The target is a DUF2158 domain-containing protein from Sphingomonas.

Target sequence: MSEFVKGDTVKLKSSGPVMTVTNVGENYGTPTVWTTWFDGQKKLEGDFPPEALEKYSKPDRSARISSF

Starting nanobody, numbered sequentially like the target: EVQLQASGGGLVQAGGSLRLSCAASGRTSSFYAMAWFRQAPGKEREFVTAIYLIIGGTSYTDSVKGRFTISRDNAKNTVYLEMNSLKPEDTAVYYCATILIGGDPFSTRAEDWDYWGQGTQVTVSS

Predicted starting complex, target first:
């Protein structure tokens, strides 16, 4: 079972943009993850092998503690 | 020492198809990705599609997704661009480019790519 599902936020292990998974399946029998991302206003779409991707979580930027 | 030769352009009616080729020589084991860019008269050179040679995978600008397909022939170090359902808006000089290991292969900015082929003209008439 692929560890990725539609809607996941992912990144390439080597480097690259933060992407959203749009589909998971096979492309001509080869396991494939489809993604989308933006470069400025330009929308890009890609397909990648699952082993090249990792799940991505934005760092928590709310480290300052509020009194509530 | 790196040389890229793009070919396969021509004149075609709207709705037609063309297949571009980019033959690579020199230091091909150092290639991180290969891409196609295009430039219409009076416009900036714009990213079209890339194939990622080390990690695998491909990417496309939204306007060509579903119509254009990038692929490669490992036996010949050649990258192809199959263009289907061509529109007059696809009229441009098409360039292939490569970026070497160490660069950012996900960049869509032409100035980030290391080596360039000569362009091949694609003209789509209405």
């Amino acid at each position: 079972m692929s560890e990725f599902v539609k809607g996941d936020t992912v990144k390439l292990k080597s480097s690259g943009p933060v992407m959203t998974v749009t589909n998971v399946g096979e492309n001509y029998g080869t396991p494939t993850v489809w993604t989308t991302w933006f470069d400025g206003q330009k929308k890009l779409e890609g397909d990648f092998p699952p082993e090249a991707l990792e799940k991505y979580s934005k760092p928590d930027r709310s480290a300052r503690i509020s009194s509530f | 020492e790196v040389q890229l030769q793009a070919s396969g352009g021509g004149l075609v009616q709207a709705g037609g198809s063309l297949r571009l080729s980019c033959a690579a020589s020199g230091r091909t084991s150092s290639f991180y990705a290969m891409a196609w860019f295009r430039q219409a008269p009076g416009k900036e050179r714009e990213f079209v599609t890339a194939i990622y040679l080390i990690i695998g995978g491909t990417s496309y600008t939204d306007s060509v997704k579903g119509r254009f397909t990038i692929s490669r022939d490992n036996a010949k170090n050649t990258v192809y661009l199959e263009m289907n359902s061509l529109k007059p808006e696809d009229t441009a000089v098409y360039y292939c480019a490569t970026i070497l290991i160490g660069g950012d292969p996900f960049s869509t900015r032409a100035e980030d790519w290391d080596y360039w082929g000569q362009g091949t003209q694609v003209t789509v008439s209405s």

All structures and binding effects described here come from prediction rather than experiment.

## Design 1

Problem: The starting nanobody is the first reference. What does p.Ser59Phe do in its CDR2 loop?

Solution: Predicted affinity is far lower. Ser59 rests against the target's Trp37, whereas the variant cannot be placed reliably. A phenyl ring may be too bulky here.

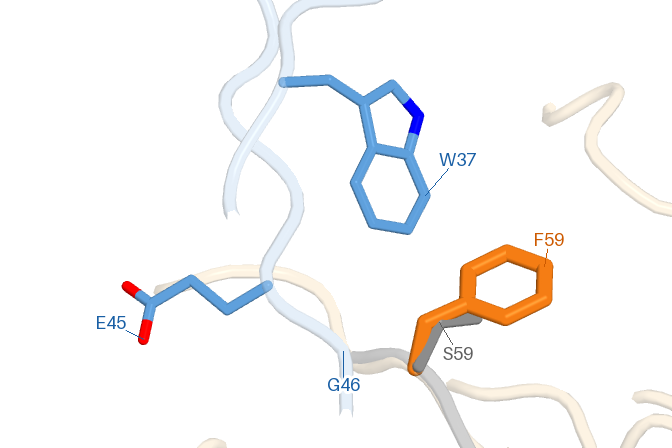
The p.Ser59Phe swap near target Trp37, with the old side chain gray, the new one orange and target residues blue. The close-ups each come from a single predicted structure, whose polar contacts are dashed; only those that persist from model to model count as bonds in the text.

## Design 2

Problem: How does p.Ile55Thr, also in CDR2, compare with the reference?

Solution: It scores far below. Ile55 lies against the target's Leu12 and Phe48, and with threonine the binding position becomes uncertain. A hydroxyl probably suits these oily neighbors poorly.

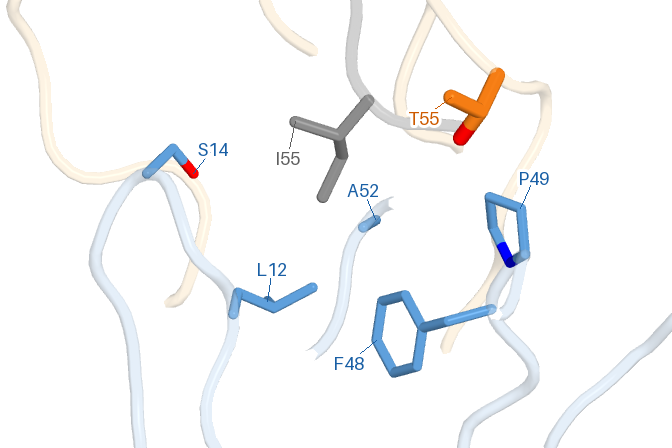
The p.Ile55Thr swap, laid onto the reference's pose, near target Leu12 and Phe48.

## Design 3

Problem: What about p.Ile55Val at the same site?

Solution: The design scores about level, so Ile55 stays. Valine gives up close packing and only grazes the target's Leu12, Ser14, Pro49 and Ala52. Since valine and threonine are similar in shape, polarity is the likelier cause of threonine's penalty.

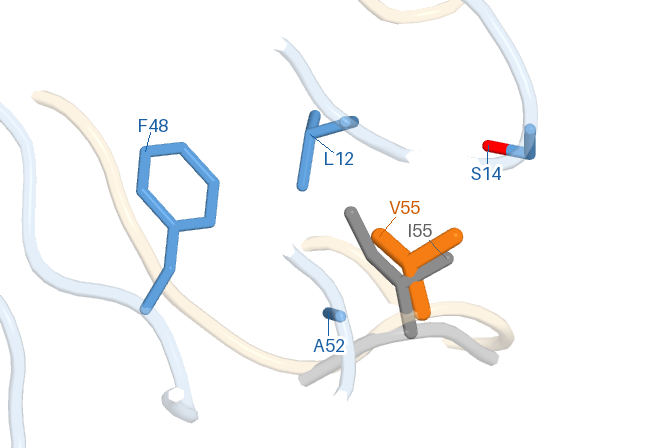
The p.Ile55Val swap near target Leu12 and Phe48.

## Design 4

Problem: What follows from combining p.Tyr32Asn in CDR1 with p.Tyr52Gly in CDR2?

Solution: The pair is expected to hurt badly. In the reference, Tyr32 brushes the target's Ser14 and Tyr52 leans on its Phe48. Without these rings no dependable complex emerges, though neither swap can be singled out.

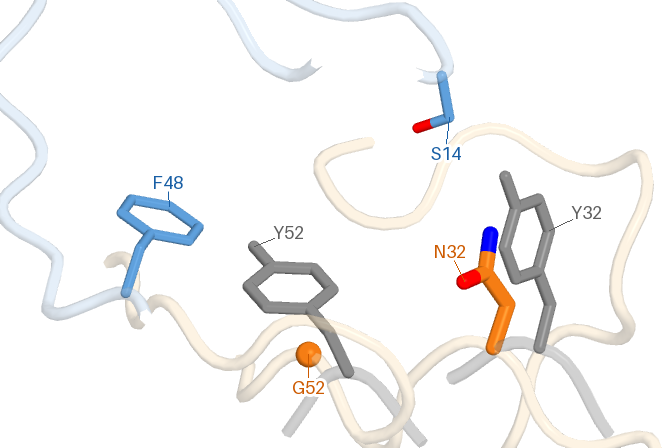
The p.Tyr32Asn and p.Tyr52Gly swaps with target Ser14 and Phe48.

## Design 5

Problem: How does the nanobody respond to p.Thr58Ile in CDR2?

Solution: The swap is computed to be unfavorable. Thr58 meets the target's Asp47 through a backbone-to-backbone hydrogen bond and a further hydrogen bond. The variant's placement is doubtful, perhaps because isoleucine offers the carboxylate no polar partner.

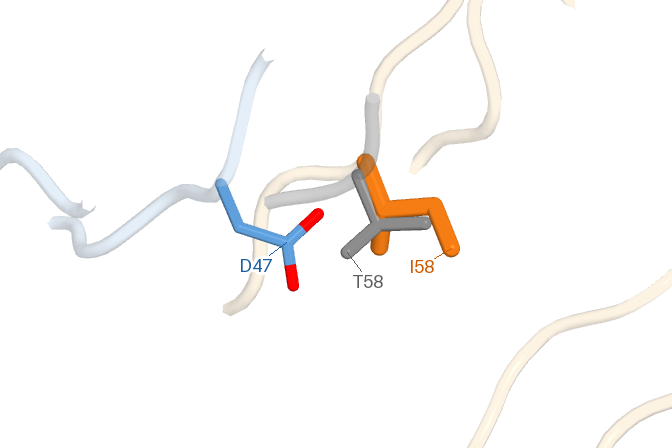
The p.Thr58Ile swap beside target Asp47.

## Design 6

Problem: What happens when p.Gly57Ala accompanies p.Thr58Lys in CDR2?

Solution: Predicted affinity is lower, and the binding geometry is unresolved. The reference's Gly57 skims the target's Asp47, Phe48 and Pro49. Lysine could in principle pair with Asp47, while alanine might crowd the loop, but their effects cannot be separated.

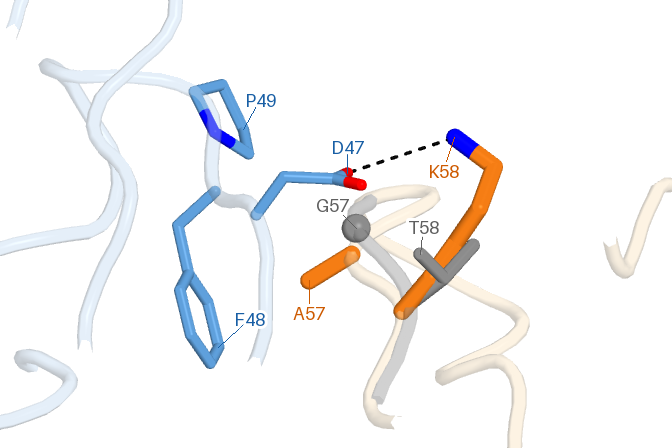
The p.Gly57Ala and p.Thr58Lys swaps near target Asp47, Phe48 and Pro49.

## Design 7

Problem: Where does p.Thr58Arg alone stand?

Solution: It scores above the reference and replaces it. Arg58 keeps the backbone bond to the target's Asp47 and forms a salt bridge with it. Charge pairing plausibly outweighs the accompanying loss of contact between binder Ile55 and target Phe48.

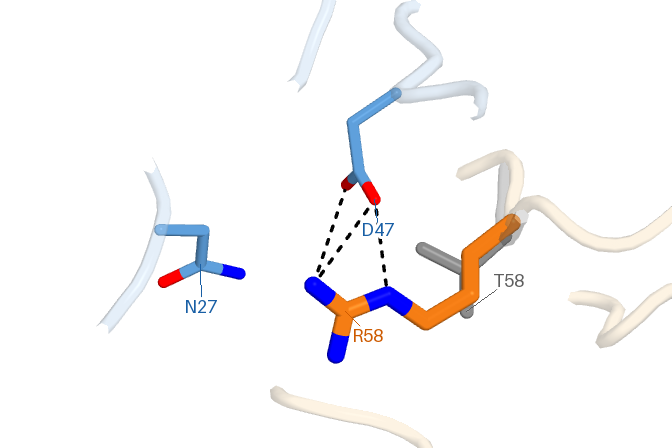
The p.Thr58Arg swap near target Asn27 and Asp47.

## Design 8

Problem: With Arg58 in place, what do p.Tyr52Val and p.Ile55Phe do together?

Solution: They are computed to be strongly unfavorable. Tyr52 had met the target's Phe48 and Ile55 its Leu12, and now no arrangement is convincing. Both new residues are hydrophobic, so shape may be the difficulty at either site.

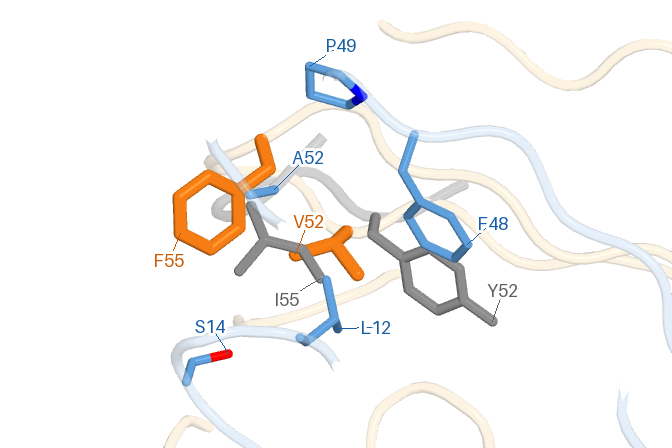
The p.Tyr52Val and p.Ile55Phe swaps near target Leu12 and Phe48.

## Design 9

Problem: How does p.Ser59Phe fare on the reference carrying Arg58?

Solution: It is expected to hurt. Phe59 retains serine's contact with the target's Trp37 and reaches its Leu44, while binder Phe106 also meets Trp37. However, binder Tyr52 loses target Phe48, suggesting that the ring fits at a neighbor's expense.

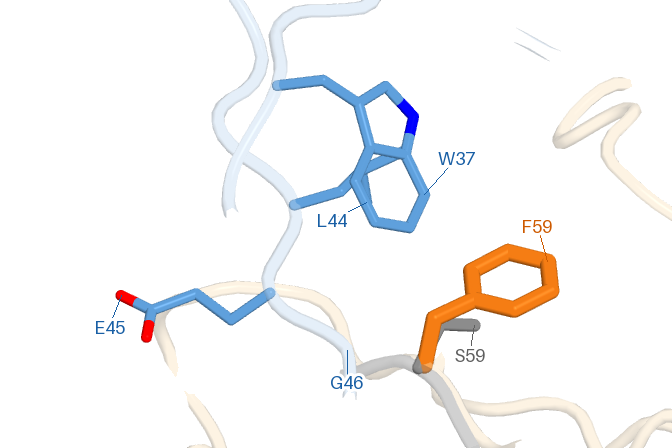
The p.Ser59Phe swap near target Trp37 and Leu44.

## Design 10

Problem: What is the effect of p.Phe106Ala in CDR3?

Solution: The design scores below the reference. Phe106 covers the target's Leu12, Gly16 and Pro17, but alanine reaches only Pro17. A new hydrogen bond from binder Tyr32 to target Ser14 apparently cannot repay the lost packing.

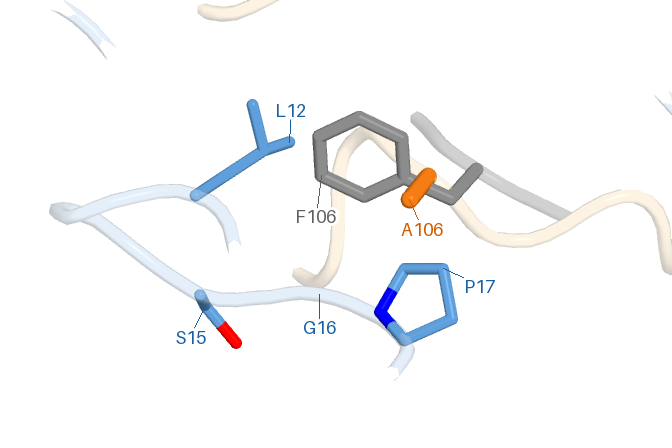
The p.Phe106Ala swap near target Leu12, Gly16 and Pro17.

## Design 11

Problem: What does p.Ile55Val do alongside Arg58?

Solution: Predicted affinity hardly moves, and the reference stands. Isoleucine's packing against the target's Leu12 gives way to light contact with Leu12, Ser14, Pro49 and Ala52. The extra carbon seems to contribute little.

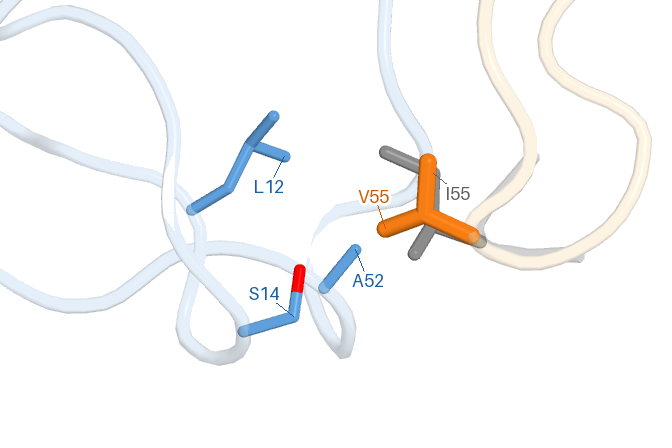
The p.Ile55Val swap near target Leu12, Ser14 and Ala52.

## Design 12

Problem: How does p.Gly57Ser in CDR2 affect the design?

Solution: Predicted affinity is much lower, with no trustworthy placement. Gly57's faint contacts with the target's Asp47, Phe48 and Pro49 hardly explain this. The loop may need glycine's backbone freedom, or lack room for a side chain.

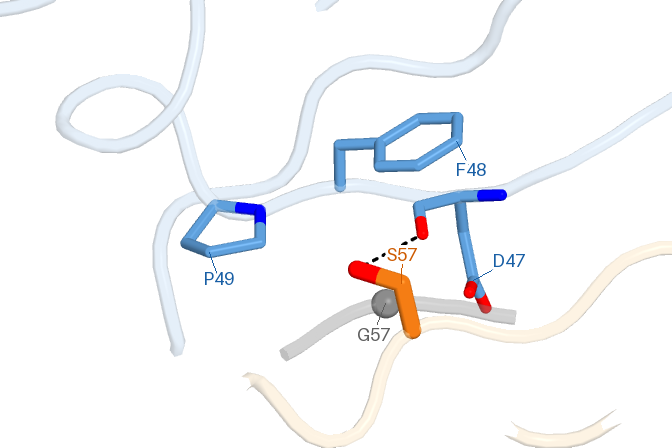
The p.Gly57Ser swap near target Asp47, Phe48 and Pro49.

## Design 13

Problem: What comes of pairing p.Gly57Lys with p.Ser59His?

Solution: The pair scores far below the reference, and its position on the target is unclear. Both swaps add bulk, at 57 near the target's Asp47 and at 59 against its Trp37. Crowding at either site could be responsible.

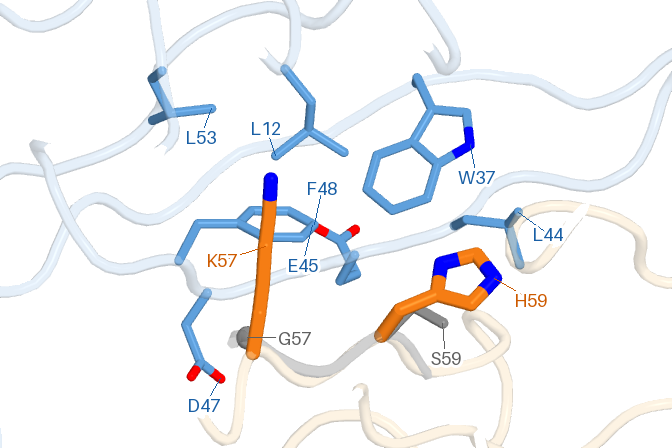
The p.Gly57Lys and p.Ser59His swaps, laid onto the reference's pose, near target Trp37, Asp47 and Phe48.

## Design 14

Problem: How does p.Phe106Met compare in CDR3?

Solution: Predicted affinity is higher, making this the new reference. Methionine keeps the target's Leu12 and Pro17, leaves Gly16, and adds Trp37 and Phe48. Its flexible, nonpolar chain probably follows this hydrophobic surface better than a rigid ring, with reach that alanine lacks.

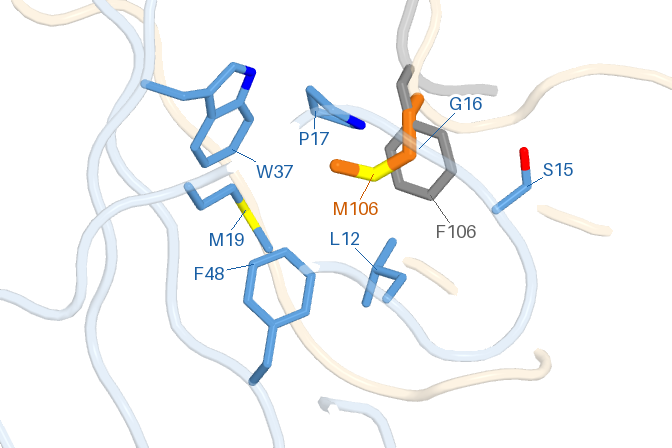
The p.Phe106Met swap near target Leu12, Pro17, Trp37 and Phe48.

## Design 15

Problem: With Met106 carried forward, what does p.Tyr52Lys do in CDR2?

Solution: It is expected to hurt severely. Tyr52 sits against the target's Phe48, while the lysine variant has no reliable binding geometry. Putting a charge beside this nonpolar patch may be costly.

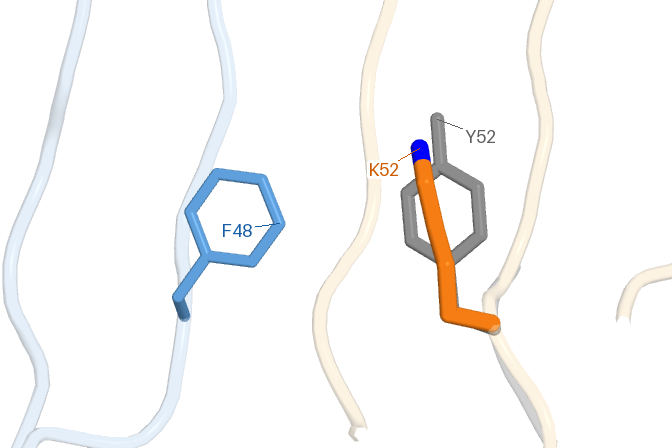
The p.Tyr52Lys swap beside target Phe48.

## Design 16

Problem: How does p.Ile55Val behave with both Arg58 and Met106 present?

Solution: The swap is computed to be roughly neutral and is not adopted. Valine loses isoleucine's contact with the target's Leu12 and just brushes Ser14, Pro49 and Ala52. That particular contact therefore seems dispensable.

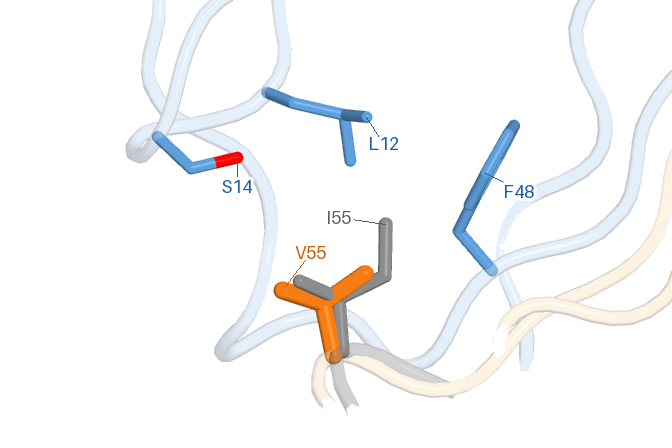
The p.Ile55Val swap near target Leu12 and Ser14.

## Design 17

Problem: What happens when p.Arg58Thr restores the starting residue?

Solution: The design scores below the reference. Threonine preserves the backbone bond and hydrogen-bonds to the target's Asp47, but arginine's salt bridge and packing there disappear. This supports charge pairing as the source of arginine's advantage.

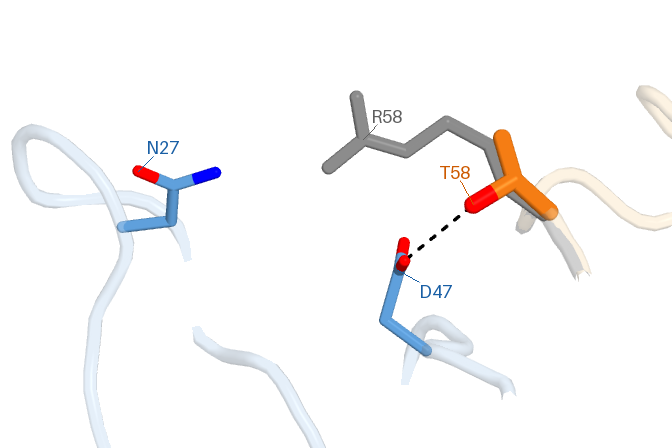
The p.Arg58Thr swap near target Asn27 and Asp47.

## Design 18

Problem: What is the effect of p.Thr108Asn in CDR3?

Solution: The swap is computed to be unfavorable. Both residues hydrogen-bond to the target's Asp39, but only threonine also presses against its Leu44. Threonine's methyl group likely supplies nonpolar contact that an amide cannot.

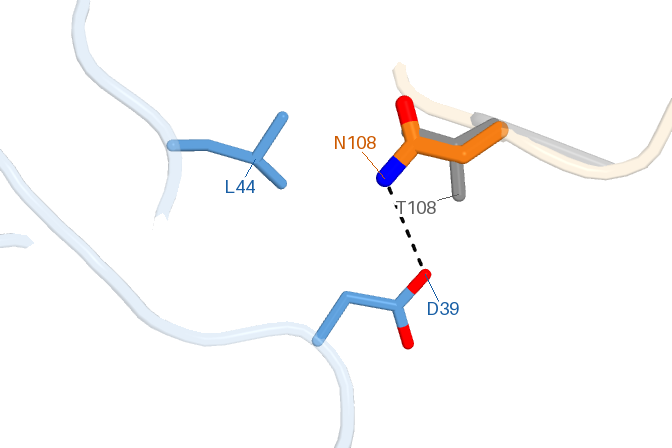
The p.Thr108Asn swap near target Asp39 and Leu44.

## Design 19

Problem: How do p.Tyr52Leu and p.Ser59Thr fare together in CDR2?

Solution: The pair is expected to help, and both swaps enter the reference. Where Tyr52 leaned on the target's Phe48, leucine only grazes Leu12 and Phe48. Thr59 keeps serine's contact with target Trp37 and adds Phe48. Its methyl may take over packing that tyrosine gives up, but neither swap is tested alone.

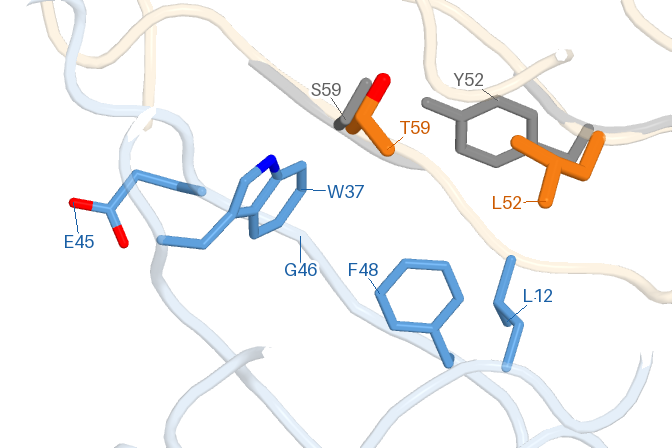
The p.Tyr52Leu and p.Ser59Thr swaps near target Leu12, Trp37 and Phe48.

## What the target wants

The best design overall carries p.Tyr52Leu, p.Thr58Arg, p.Ser59Thr and p.Phe106Met. It scores far above the start, although its modelled interface is only moderately confident.

Final sequence: EVQLQASGGGLVQAGGSLRLSCAASGRTSSFYAMAWFRQAPGKEREFVTAILLIIGGRTYTDSVKGRFTISRDNAKNTVYLEMNSLKPEDTAVYYCATILIGGDPMSTRAEDWDYWGQGTQVTVSS

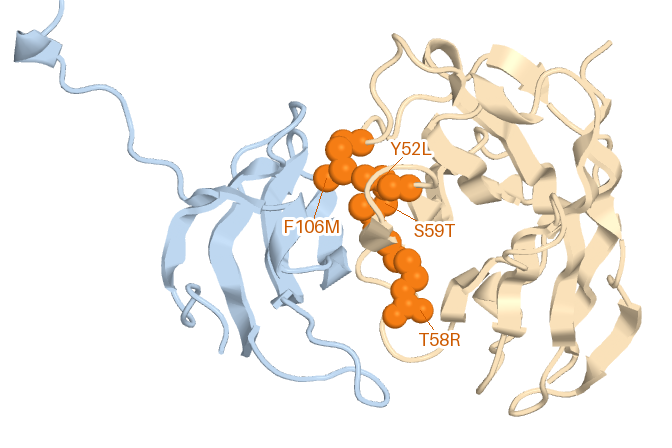
The final complex, with the target pale blue, the binder pale orange and side chains that differ from the start as orange spheres.

The predictions favor a binder that follows the target's strand from Lys43 to Asp47 while covering the hydrophobic patch of Leu12, Pro17, Trp37 and Phe48. Binder Arg58, Tyr60 and Asp62 make backbone hydrogen bonds to target Asp47, Glu45 and Lys43, respectively. Binder Lys65 forms a salt bridge with target Glu45, binder Phe47 rests on target Leu44, and binder Tyr32 hydrogen-bonds to target Ser14. Binder Asp62 also lies near the like charge of target Glu45, a possible strain that no swap tests.

Among the binder's side chains, the predictions favor arginine at 58 to pair with target Asp47, flexible methionine at 106 for the hydrophobic patch, and isoleucine or valine at 55. They prefer glycine at 57, and threonine at 108 to serve both target Asp39 and Leu44. Leucine at 52 and threonine at 59 are favored as a pair. They argue against lysine at 52, a polar residue at 55, a side chain at 57, isoleucine at 58, a bulky ring at 59, alanine at 106 and asparagine at 108.